Student: The target is the transcription regulator AsnC/Lrp ligand binding domain-containing protein from Thermofilaceae, with this sequence: MSEKITVYILVNTQVGKEDEVLKAIRSMEFVEEAYVVYGEFDIIAKLKLPALELLEQAVSNIRKMGGVTKTSTLITSSR
The starting binder is an antibody Fv, heavy chain and light chain: VH: EVQLVQSGAEVKKPGSSVKVSCKASGYTSLDPRFHWVRQAPGQGLEWIGYIDPKVGEPKYAQKFQGRVTLTSDKSTSTAYMELSSLRSEDTAVYYCARRRKGEAFLAVWGQGTTVTVSS VL: DIQMTQSPSSLSASVGDRVTITCRASEHISIVVSWYQQKPGKVPKLLIYNADYLEEGVPSRFSGSGSGTDFTLTISSLQPEDVATYYCQHYLNSPLTFGQGTRLEIK

The two are predicted to dock like this:
Amino acid sequence: MSEKITVYILVNTQVGKEDEVLKAIRSMEFVEEAYVVYGEFDIIAKLKLPALELLEQAVSNIRKMGGVTKTSTLITSSR
Amino acid sequence: EVQLVQSGAEVKKPGSSVKVSCKASGYTSLDPRFHWVRQAPGQGLEWIGYIDPKVGEPKYAQKFQGRVTLTSDKSTSTAYMELSSLRSEDTAVYYCARRRKGEAFLAVWGQGTTVTVSS
Amino acid sequence: DIQMTQSPSSLSASVGDRVTITCRASEHISIVVSWYQQKPGKVPKLLIYNADYLEEGVPSRFSGSGSGTDFTLTISSLQPEDVATYYCQHYLNSPLTFGQGTRLEIK
Repeated sequence: MSEKITVYILVNTQVGKEDEVLKAIRSMEFVEEAYVVYGEFDIIAKLKLPALELLEQAVSNIRKMGGVTKTSTLITSSR
Repeated sequence: EVQLVQSGAEVKKPGSSVKVSCKASGYTSLDPRFHWVRQAPGQGLEWIGYIDPKVGEPKYAQKFQGRVTLTSDKSTSTAYMELSSLRSEDTAVYYCARRRKGEAFLAVWGQGTTVTVSS
Repeated sequence: DIQMTQSPSSLSASVGDRVTITCRASEHISIVVSWYQQKPGKVPKLLIYNADYLEEGVPSRFSGSGSGTDFTLTISSLQPEDVATYYCQHYLNSPLTFGQGTRLEIK
């Protein structure tokens, strides 16, 4: 019964890179699900992290992906 | 309860291929990926790779890249591992394993499939 | 790739002894380490996950600790049924490498 931290990362990509970035995000160990979406951002990813310190690494890994232009992080409250 | 049931033991000649199956039964509360791990006689555990049936694109450890093909059949909840160009050092027990949903560690293991490569 | 180095490679102890097995990661992996027990002829069984969480149904004499690079599996009072090989594994990223194993025997 480990407590996990749910985080959503919103990602913008270069035009035409959405599918490549989505596949890369879906291969990350702590990503539970991810989707291409319509709106201000191109991709939403849901992460379940066993420790908050893993968030910085996850964001960095996404930012290094070819075609990623912006990320925005939403950490869920305990409510 | 979820069980992972693997295909039976195989005896193969060097240079041939083997295809091992892993069928999931029971609840679908597991992470969709099927991981594969092997263990040579008297040796440790070695991670081979995984396939995600929802995405279809496998991931391989570099050592196995080019010789292993991971596939799946979503309709039967079955994953397959094919290892080609078999050598005597491929003699091992091959396990499939899966994460519980929302977890990253391997929690549910198949019974293992013994593959023996001999001339 | 992240390497997991276990020590000792084998050890022998008496029933009732406190047993400690260590695992060292080649780089910082936070708490994302699991420990497995494998009895002869059996499949690996999960004991500990996320460094120090006890898997349901595992006896309370087993415990884990550590974060970063240094991790420990402890058996507080060794029992005859604990004869097995123990493996650590990380799951920070692929490949999900295992330690080489520690073979535990009773004197």
Structures and binding effects alike are computational predictions; none of them is an experimental measurement. Counting residues sequentially along each chain, would it be possible for you to tell me how predicted binding shifts, if at all, with the light-chain N93S variant of this binder?

Tutor: It doesn't shift, according to the predictions. Light-chain N93 sits in CDR-L3 and makes only slight contact with target E29, a loop residue. S93 makes the same slight contact. Both side chains are small and polar, so the swap probably changes little that the target can sense. The starting binder stays as the template.

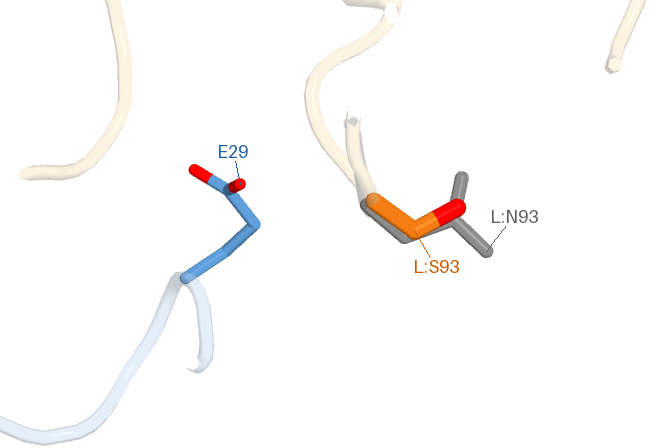
Light-chain N93S beside target E29, with the old side chain in gray, the new one in orange and the target residue in blue. In every panel, a dashed line is a polar contact in that particular model; only those that persist from model to model count as bonds in the text.

Student: The next candidate carries two mutations, heavy-chain K59E in CDR-H2 and light-chain S94Q in CDR-L3. What does the pair do to the binder's predicted affinity for the target?

Tutor: Raises it, by a plain margin in the modelling. In the template, light-chain S94 H-bonds to target E29, while heavy-chain K59 has no lasting contact. In the candidate, Q94 keeps the bond to E29 and adds one to the backbone of target S27, at the end of a helix. E59 now rests against S27, and light-chain L96 comes into contact with E29. Glutamine is longer than serine and still polar, which may let it serve both residues. The two mutations arrive together, though, so neither can claim the gain. Both are carried forward into the template.

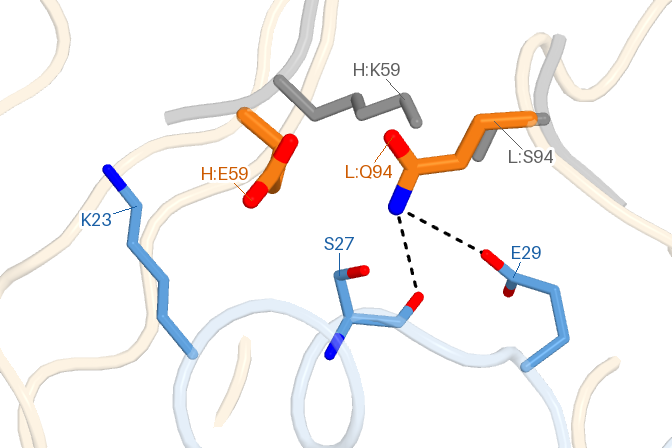
Light-chain S94Q and heavy-chain K59E, with target K23, S27 and E29.

Student: Now light-chain Y53N in CDR-L2 together with light-chain N93R in CDR-L3. Is that variant a weaker or stronger predicted partner for the target?

Tutor: Apparently neither; the prediction puts it level with the template. Light-chain Y53 lies against target M1 and S2, at the start of the target chain, and N53 keeps only the contact with M1. At position 93, arginine touches E29 as lightly as asparagine does. An arginine near a glutamate might be expected to form a salt bridge, but none appears in the model. Because the mutations are paired, a small loss at one site could be hiding a small gain at the other. Neither is kept.

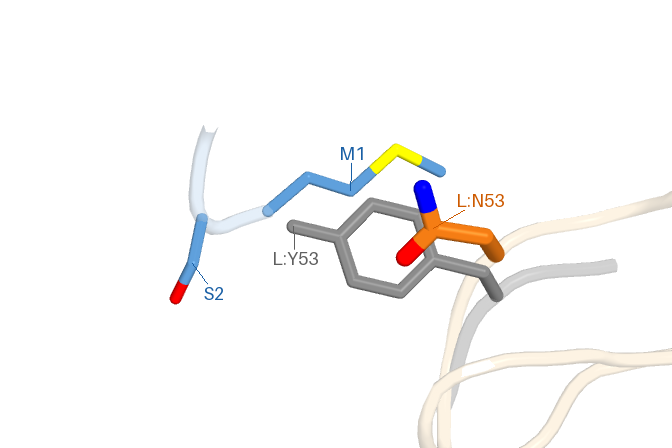
Light-chain Y53N, with target M1 and S2.

Student: Suppose both CDR-H2 and CDR-L2 lose a tyrosine hydroxyl: heavy-chain Y50F and light-chain Y53F. How does predicted binding shift, if at all?

Tutor: It shifts upward, again by a plain margin in the predictions. In the template, heavy-chain Y50 only grazes target R26 and S27, whereas F50 sits firmly against S27. Light-chain F53 covers M1 and S2 just as Y53 does. There are changes nearby as well: the side chain of heavy-chain R33 now H-bonds to the backbone of target R26 and M28, and that of heavy-chain R99 to the backbone of E29. Phenylalanine keeps the aromatic ring and drops the polar hydroxyl, which may suit the contact with S27 better. The trial doesn't separate the two mutations, so the credit stays shared. Both join the template.

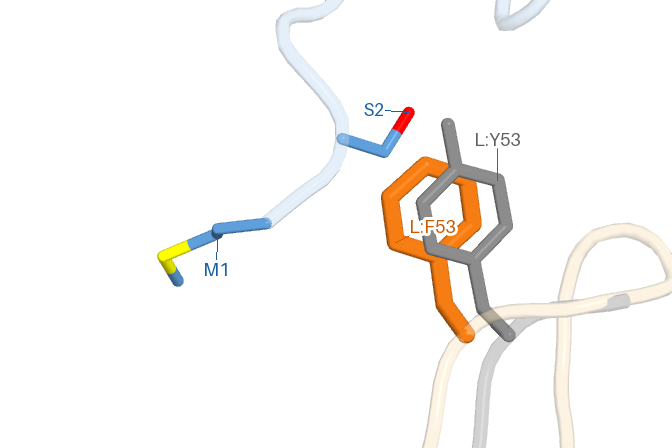
Light-chain Y53F, with target M1 and S2.

Student: Heavy-chain A104, in CDR-H3, is a small residue touching target F30. What does A104F do to the predicted affinity?

Tutor: Lowers it, and by a large margin in the modelling. This one is instructive because the new side chain makes more contacts, not fewer: F104 reaches target K4, F30, K48 and P50, where A104 touches F30 alone. The cost shows up around it. Heavy-chain F50 loses its contact with S27, R99 loses its H-bond to the backbone of E29, and K101 comes away from E32. The likely reason is size, with the large ring pushing its neighbours out of place. A104 stays.

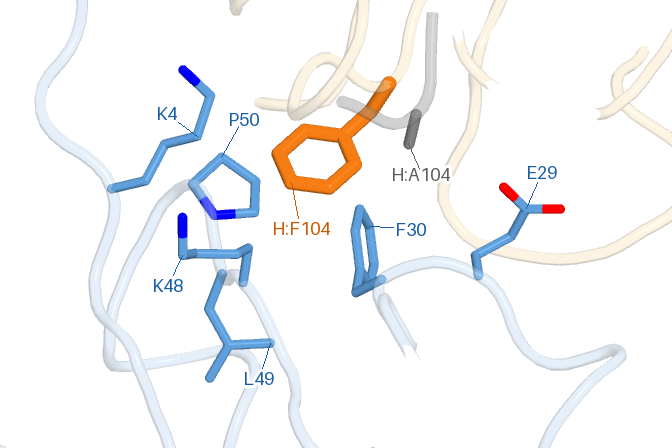
Heavy-chain A104F, with target K4, E29, F30, K48, L49 and P50.

Student: Is the heavy-chain R33N variant, in CDR-H1, a weaker or stronger predicted partner?

Tutor: Weaker, it appears, and far weaker in the predictions. In the template, the R33 side chain H-bonds to the backbone of target R26, S27 and M28, lies against S27 and forms a salt bridge with E29. N33 has no lasting contact with the target at all. The H-bonds from heavy-chain R99 to the backbone of E29 and from light-chain Q94 to E29 vanish too. Asparagine is shorter and uncharged, so it presumably can't replace what the arginine does. As a single mutation, this points directly at R33. The template keeps its arginine.

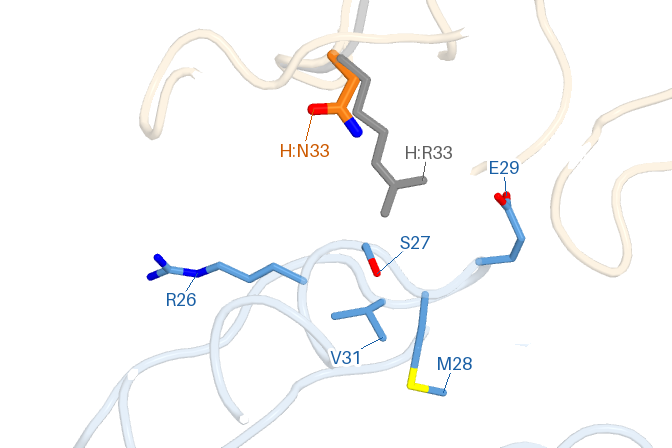
Heavy-chain R33N, with target R26, S27, M28, E29 and V31.

Student: Would it be possible to say how predicted binding shifts, if at all, with heavy-chain E57D in CDR-H2?

Tutor: It doesn't shift in any meaningful way, by prediction. Heavy-chain E57 lies against target K23, a helix residue, and D57 forms a salt bridge with the same lysine. Both side chains carry a negative charge opposite a positive one, which probably explains why they are interchangeable here. The template stays with E57.

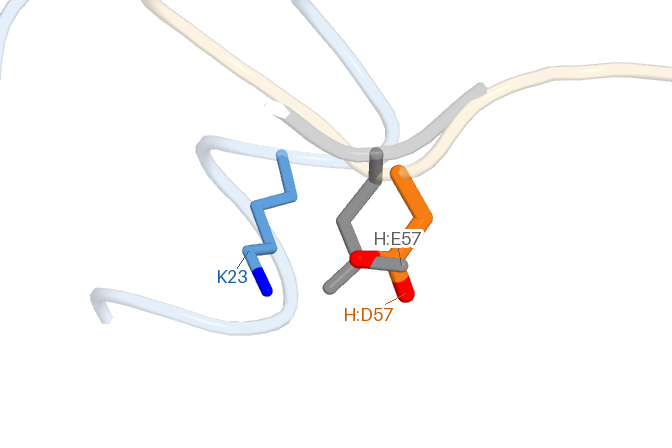
Heavy-chain E57D, with target K23.

Student: Back to position 33, this time with a partner: heavy-chain R33Y and light-chain S30N, the latter in CDR-L1. What does that do to the predicted affinity?

Tutor: Lowers it, by a large margin in the predictions. The template has a lot at stake at these two sites: R33 with its bonds around R26 to E29, and light-chain S30 with an H-bond to target E53 and contact with E53 and L54. The model doesn't place the candidate reliably, so I can't describe what Y33 or N30 touches. Tyrosine has no positive charge to offer E29, which may be part of the trouble and agrees with the result for R33N. Still, S30N could contribute, and this trial doesn't tell them apart. Neither mutation is adopted.

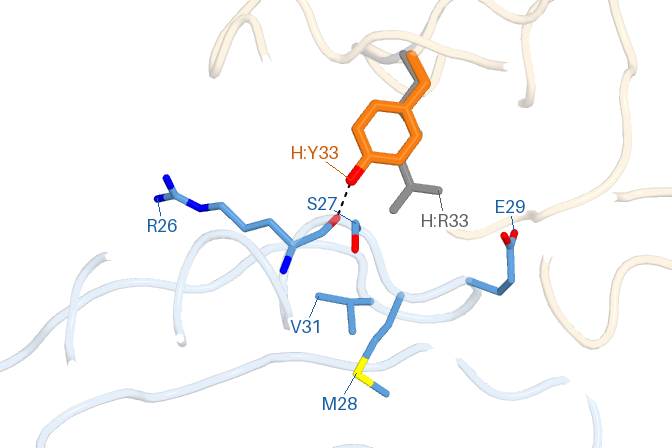
Heavy-chain R33Y, with target R26, S27, M28, E29 and V31.

Student: Heavy-chain E59K puts back the lysine the starting binder has. Is it a weaker or stronger predicted partner than the template?

Tutor: Apparently neither. K59 rests against target S27 just as E59 does, although heavy-chain E57 loses its contact with K23. The contact with S27 evidently doesn't need a particular charge at position 59, at least in the model. It also sheds light on the earlier pair: if reversing K59E costs nothing here, S94Q probably accounts for more of that gain. That is only an inference, since the template has changed in between. E59 remains.

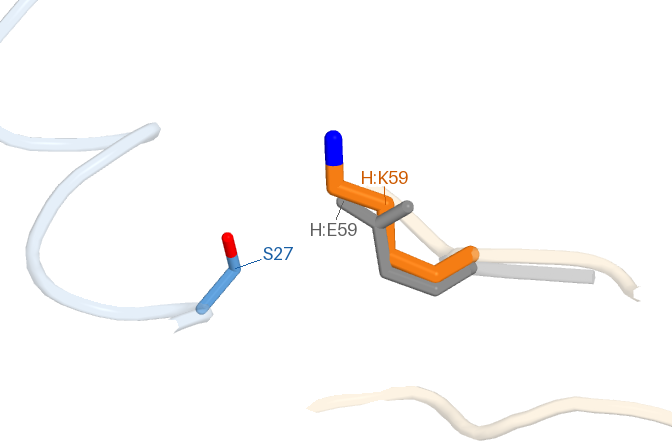
Heavy-chain E59K, with target S27.

Student: Next is light-chain F53Y, restoring another starting residue, along with light-chain L96R in CDR-L3. How does predicted binding shift, if at all?

Tutor: It doesn't shift, as far as the predictions can tell. Y53 still covers target S2 but loses M1. L96 touches E29 in the template, and R96 turns that into a salt bridge. An added salt bridge sounds like an improvement, yet none is predicted, perhaps because R33 already supplies E29 with a positive charge. With two mutations together, opposing small effects can't be excluded. The template keeps F53 and L96.

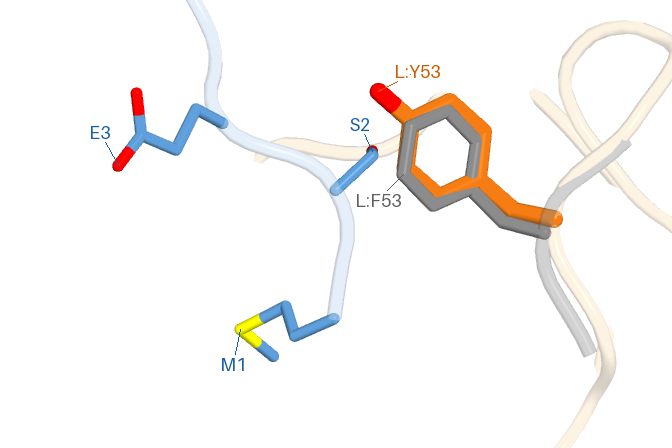
Light-chain F53Y, with target M1, S2 and E3.

Student: What does light-chain I31P, in CDR-L1, do to the predicted affinity?

Tutor: Lowers it, by a large margin in the modelling. Light-chain I31 lies against target P50 and A51, both in a loop, and P31 keeps only A51. The neighbouring S30 fares worse still, losing its H-bond to E53 and its contacts with E53 and L54. Proline is a rigid residue, so it may be disturbing the loop that holds S30 in place. I31 is retained.

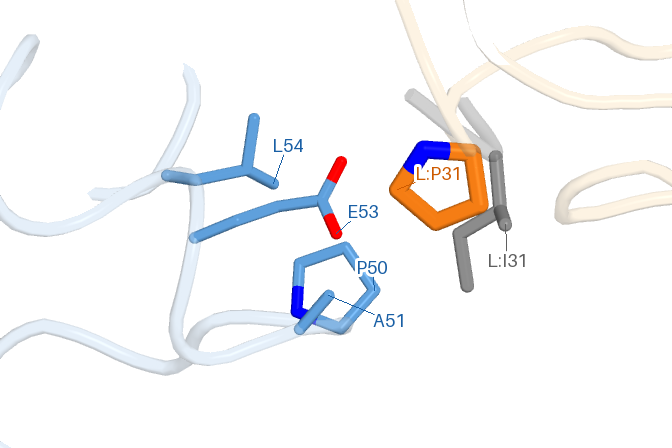
Light-chain I31P, with target P50, A51, E53 and L54.

Student: Heavy-chain D31S is in CDR-H1, two positions before R33. Is that variant a weaker or stronger predicted partner?

Tutor: Stronger, it appears, by a plain margin in the predictions. The contacts don't explain why. Neither D31 nor S31 has a lasting contact with the target, and two contacts elsewhere actually disappear, heavy-chain F50 with S27 and K101 with E32. The mutation does remove a negative charge, but nothing in the model shows how that would help. It is best taken as a computed gain without a known cause. S31 enters the template.

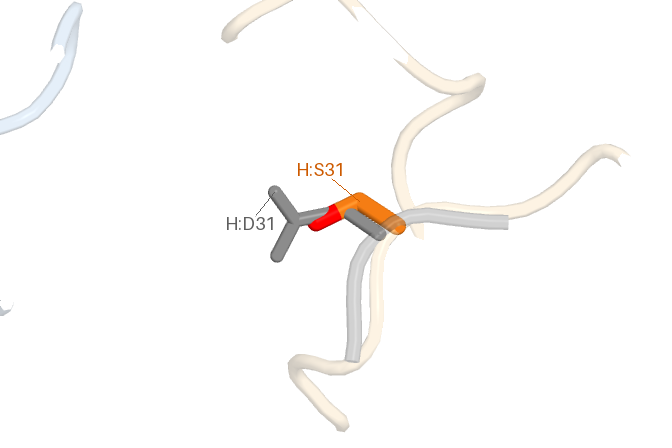
Heavy-chain D31S, with no target residue close enough to be drawn.

Student: Light-chain S30 now changes alone, to alanine. Would it be possible to say how predicted binding shifts, if at all, with S30A?

Tutor: It shifts downward, by a plain margin in the modelling. A30 still touches target E53 and L54, as S30 does, but the H-bond to E53 is gone. Alanine is about the same size as serine and lacks the polar hydroxyl, so the missing bond is the likely reason. This is a clean test, with one mutation and one contact lost. S30 stays in the template.

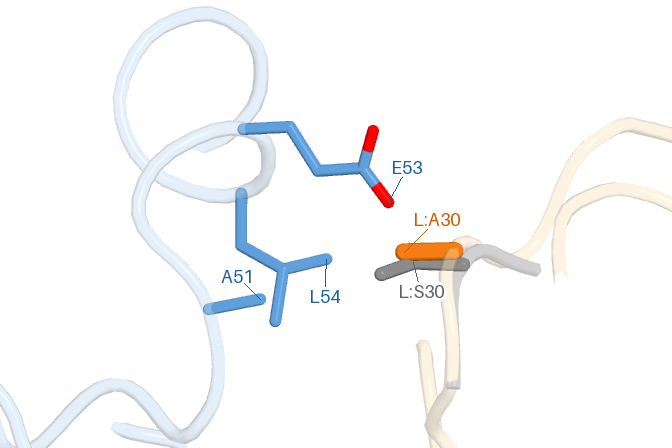
Light-chain S30A, with target A51, E53 and L54.

Student: And heavy-chain F50V combined with light-chain S30N? What does the pair do to the predicted affinity?

Tutor: Lowers it, by a large margin in the predictions. Heavy-chain F50 has only light contact with target S27 and E29 in the current template, and V50 has none that lasts. Light-chain N30 touches L54 but loses both the H-bond to E53 and the contact with it. Heavy-chain R33 also drops its H-bond to the backbone of S27, while light-chain F53 gains contact with M1. Asparagine is polar like serine but larger, so it may not fit beside E53 in the same way. How much of the fall belongs to each mutation is unknown. Neither is carried forward.

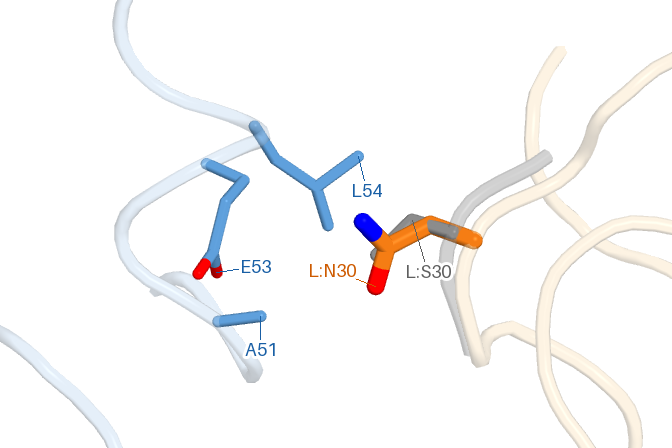
Light-chain S30N, with target A51, E53 and L54.

Student: Light-chain Q94 faces the acidic E29. Is the Q94R variant a weaker or stronger predicted partner?

Tutor: Weaker, it appears, and by a large margin in the modelling. On paper, R94 does well: it keeps the H-bond to the backbone of S27 and forms a salt bridge with E29. Heavy-chain R33 and light-chain F53 even gain contacts, with S27 and M1. Against that, heavy-chain E59 comes away from S27 and light-chain L96 from E29. Arginine is larger than glutamine and may be crowding those neighbours, but the listed losses look too modest to explain the whole fall. The template holds on to Q94.

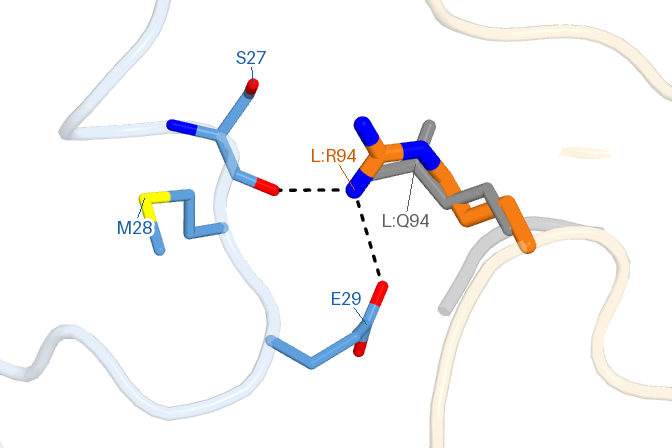
Light-chain Q94R, with target S27, M28 and E29.

Student: The next candidate has heavy-chain E103G in CDR-H3 and light-chain F53H in CDR-L2. How does predicted binding shift, if at all?

Tutor: It shifts downward, by a large margin in the predictions. In the template, heavy-chain E103 forms a salt bridge with target K4, and light-chain F53 covers S2. The candidate's placement is too uncertain for its own contacts to be read. Glycine has no side chain, so it can't supply the charge that K4 meets in the template, which is a plausible reason. F53H may matter as well, and the trial doesn't separate them. Both are left out.

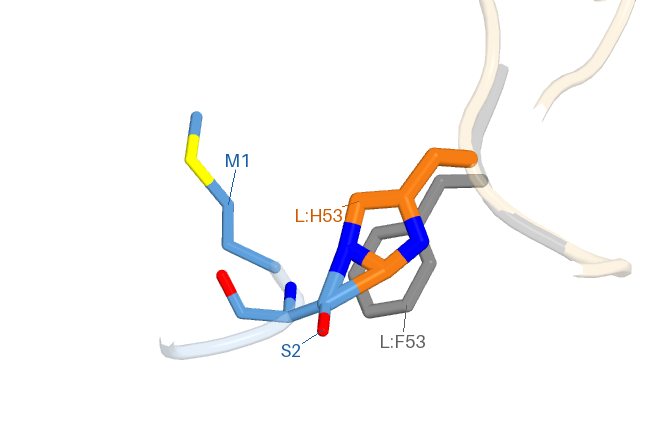
Light-chain F53H, with target M1 and S2.

Student: What about heavy-chain E103L with light-chain F53Y? What does that do to the predicted affinity?

Tutor: Lowers it, again by a large margin in the modelling. L103 still touches target K4, but the salt bridge is gone. Y53 covers S2 as F53 does, and R33 gains contact with S27. Leucine is uncharged, so it can't pair with the lysine as glutamate does. Suspicion falls mostly on E103L, because F53Y appears harmless when paired with L96R, but that is inference and not proof. E103 and F53 remain in the template.

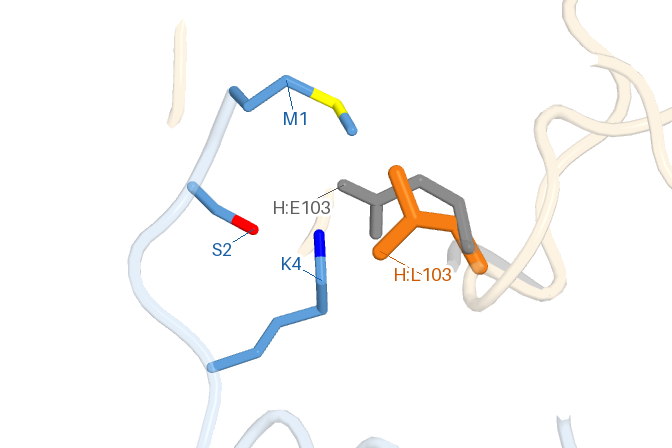
Heavy-chain E103L, with target M1, S2 and K4.

Student: Two neighbours in CDR-L3 change together here, light-chain Y91H and L92E. Is the variant a weaker or stronger predicted partner?

Tutor: Weaker, it appears, and far weaker by prediction. Light-chain Y91 has slight contact with target E29 and F30, and L92 lies against Q57, a helix residue. The model gives no dependable placement for the candidate, so its new contacts are unknown. L92E puts a negative charge where a greasy side chain sits, which may be unfavorable, but Y91H could share the blame. The template keeps Y91 and L92.

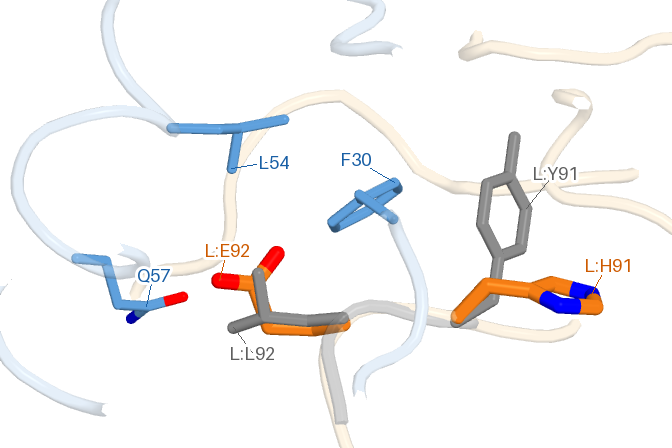
Light-chain L92E and Y91H, laid onto the earlier design's pose, with target F30, L54 and Q57.

Student: Which design is the overall best, then?

Tutor: The template that D31S completes. It differs from the starting binder by heavy-chain D31S, Y50F and K59E and light-chain Y53F and S94Q, and it is predicted to bind far better than the start. Whether it really binds is unknown. Its sequence is: VH: EVQLVQSGAEVKKPGSSVKVSCKASGYTSLSPRFHWVRQAPGQGLEWIGFIDPKVGEPEYAQKFQGRVTLTSDKSTSTAYMELSSLRSEDTAVYYCARRRKGEAFLAVWGQGTTVTVSS VL: DIQMTQSPSSLSASVGDRVTITCRASEHISIVVSWYQQKPGKVPKLLIYNADFLEEGVPSRFSGSGSGTDFTLTISSLQPEDVATYYCQHYLNQPLTFGQGTRLEIK

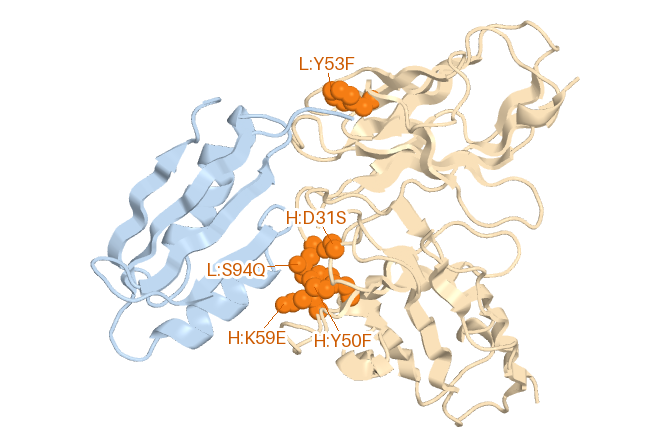
The whole final complex, with the target in pale blue, the binder in pale orange and the side chains that differ from the start as orange spheres.

Student: What does this target want from a binder?

Tutor: The predictions favor matching its charges without crowding the site. Heavy-chain R33 is the clearest anchor: it bonds to the backbone of R26, S27 and M28 and pairs with E29, and asparagine alone costs a great deal. Target K23 calls for an acid at heavy-chain 57, where glutamate and aspartate do equally well. Target K4 seems to want one at heavy-chain 103, though both replacements there are tested alongside changes at light-chain 53.

On the light chain, position 30 favors a small side chain that can H-bond to E53. Serine does this, alanine doesn't, and asparagine appears only in pairs that fall far behind. Position 31 favors isoleucine against P50 and A51, and proline is best avoided. Position 94 favors a polar, uncharged glutamine reaching S27 and E29; arginine does much worse despite its salt bridge.

Size matters too. Heavy-chain 104 should stay small beside F30. Heavy-chain 50 seems to favor phenylalanine, though its evidence comes from paired mutations. Light-chain Y91 and L92 are safer left alone, with the same doubt. Heavy-chain 59 accepts either charge, and light-chain 93 accepts serine, while light-chain 53 seems to tolerate tyrosine as well as phenylalanine.

The broader lesson is that counting new contacts can mislead. A104F and Q94R both gain some and are still predicted to be far weaker, so it pays to check what the neighbours lose.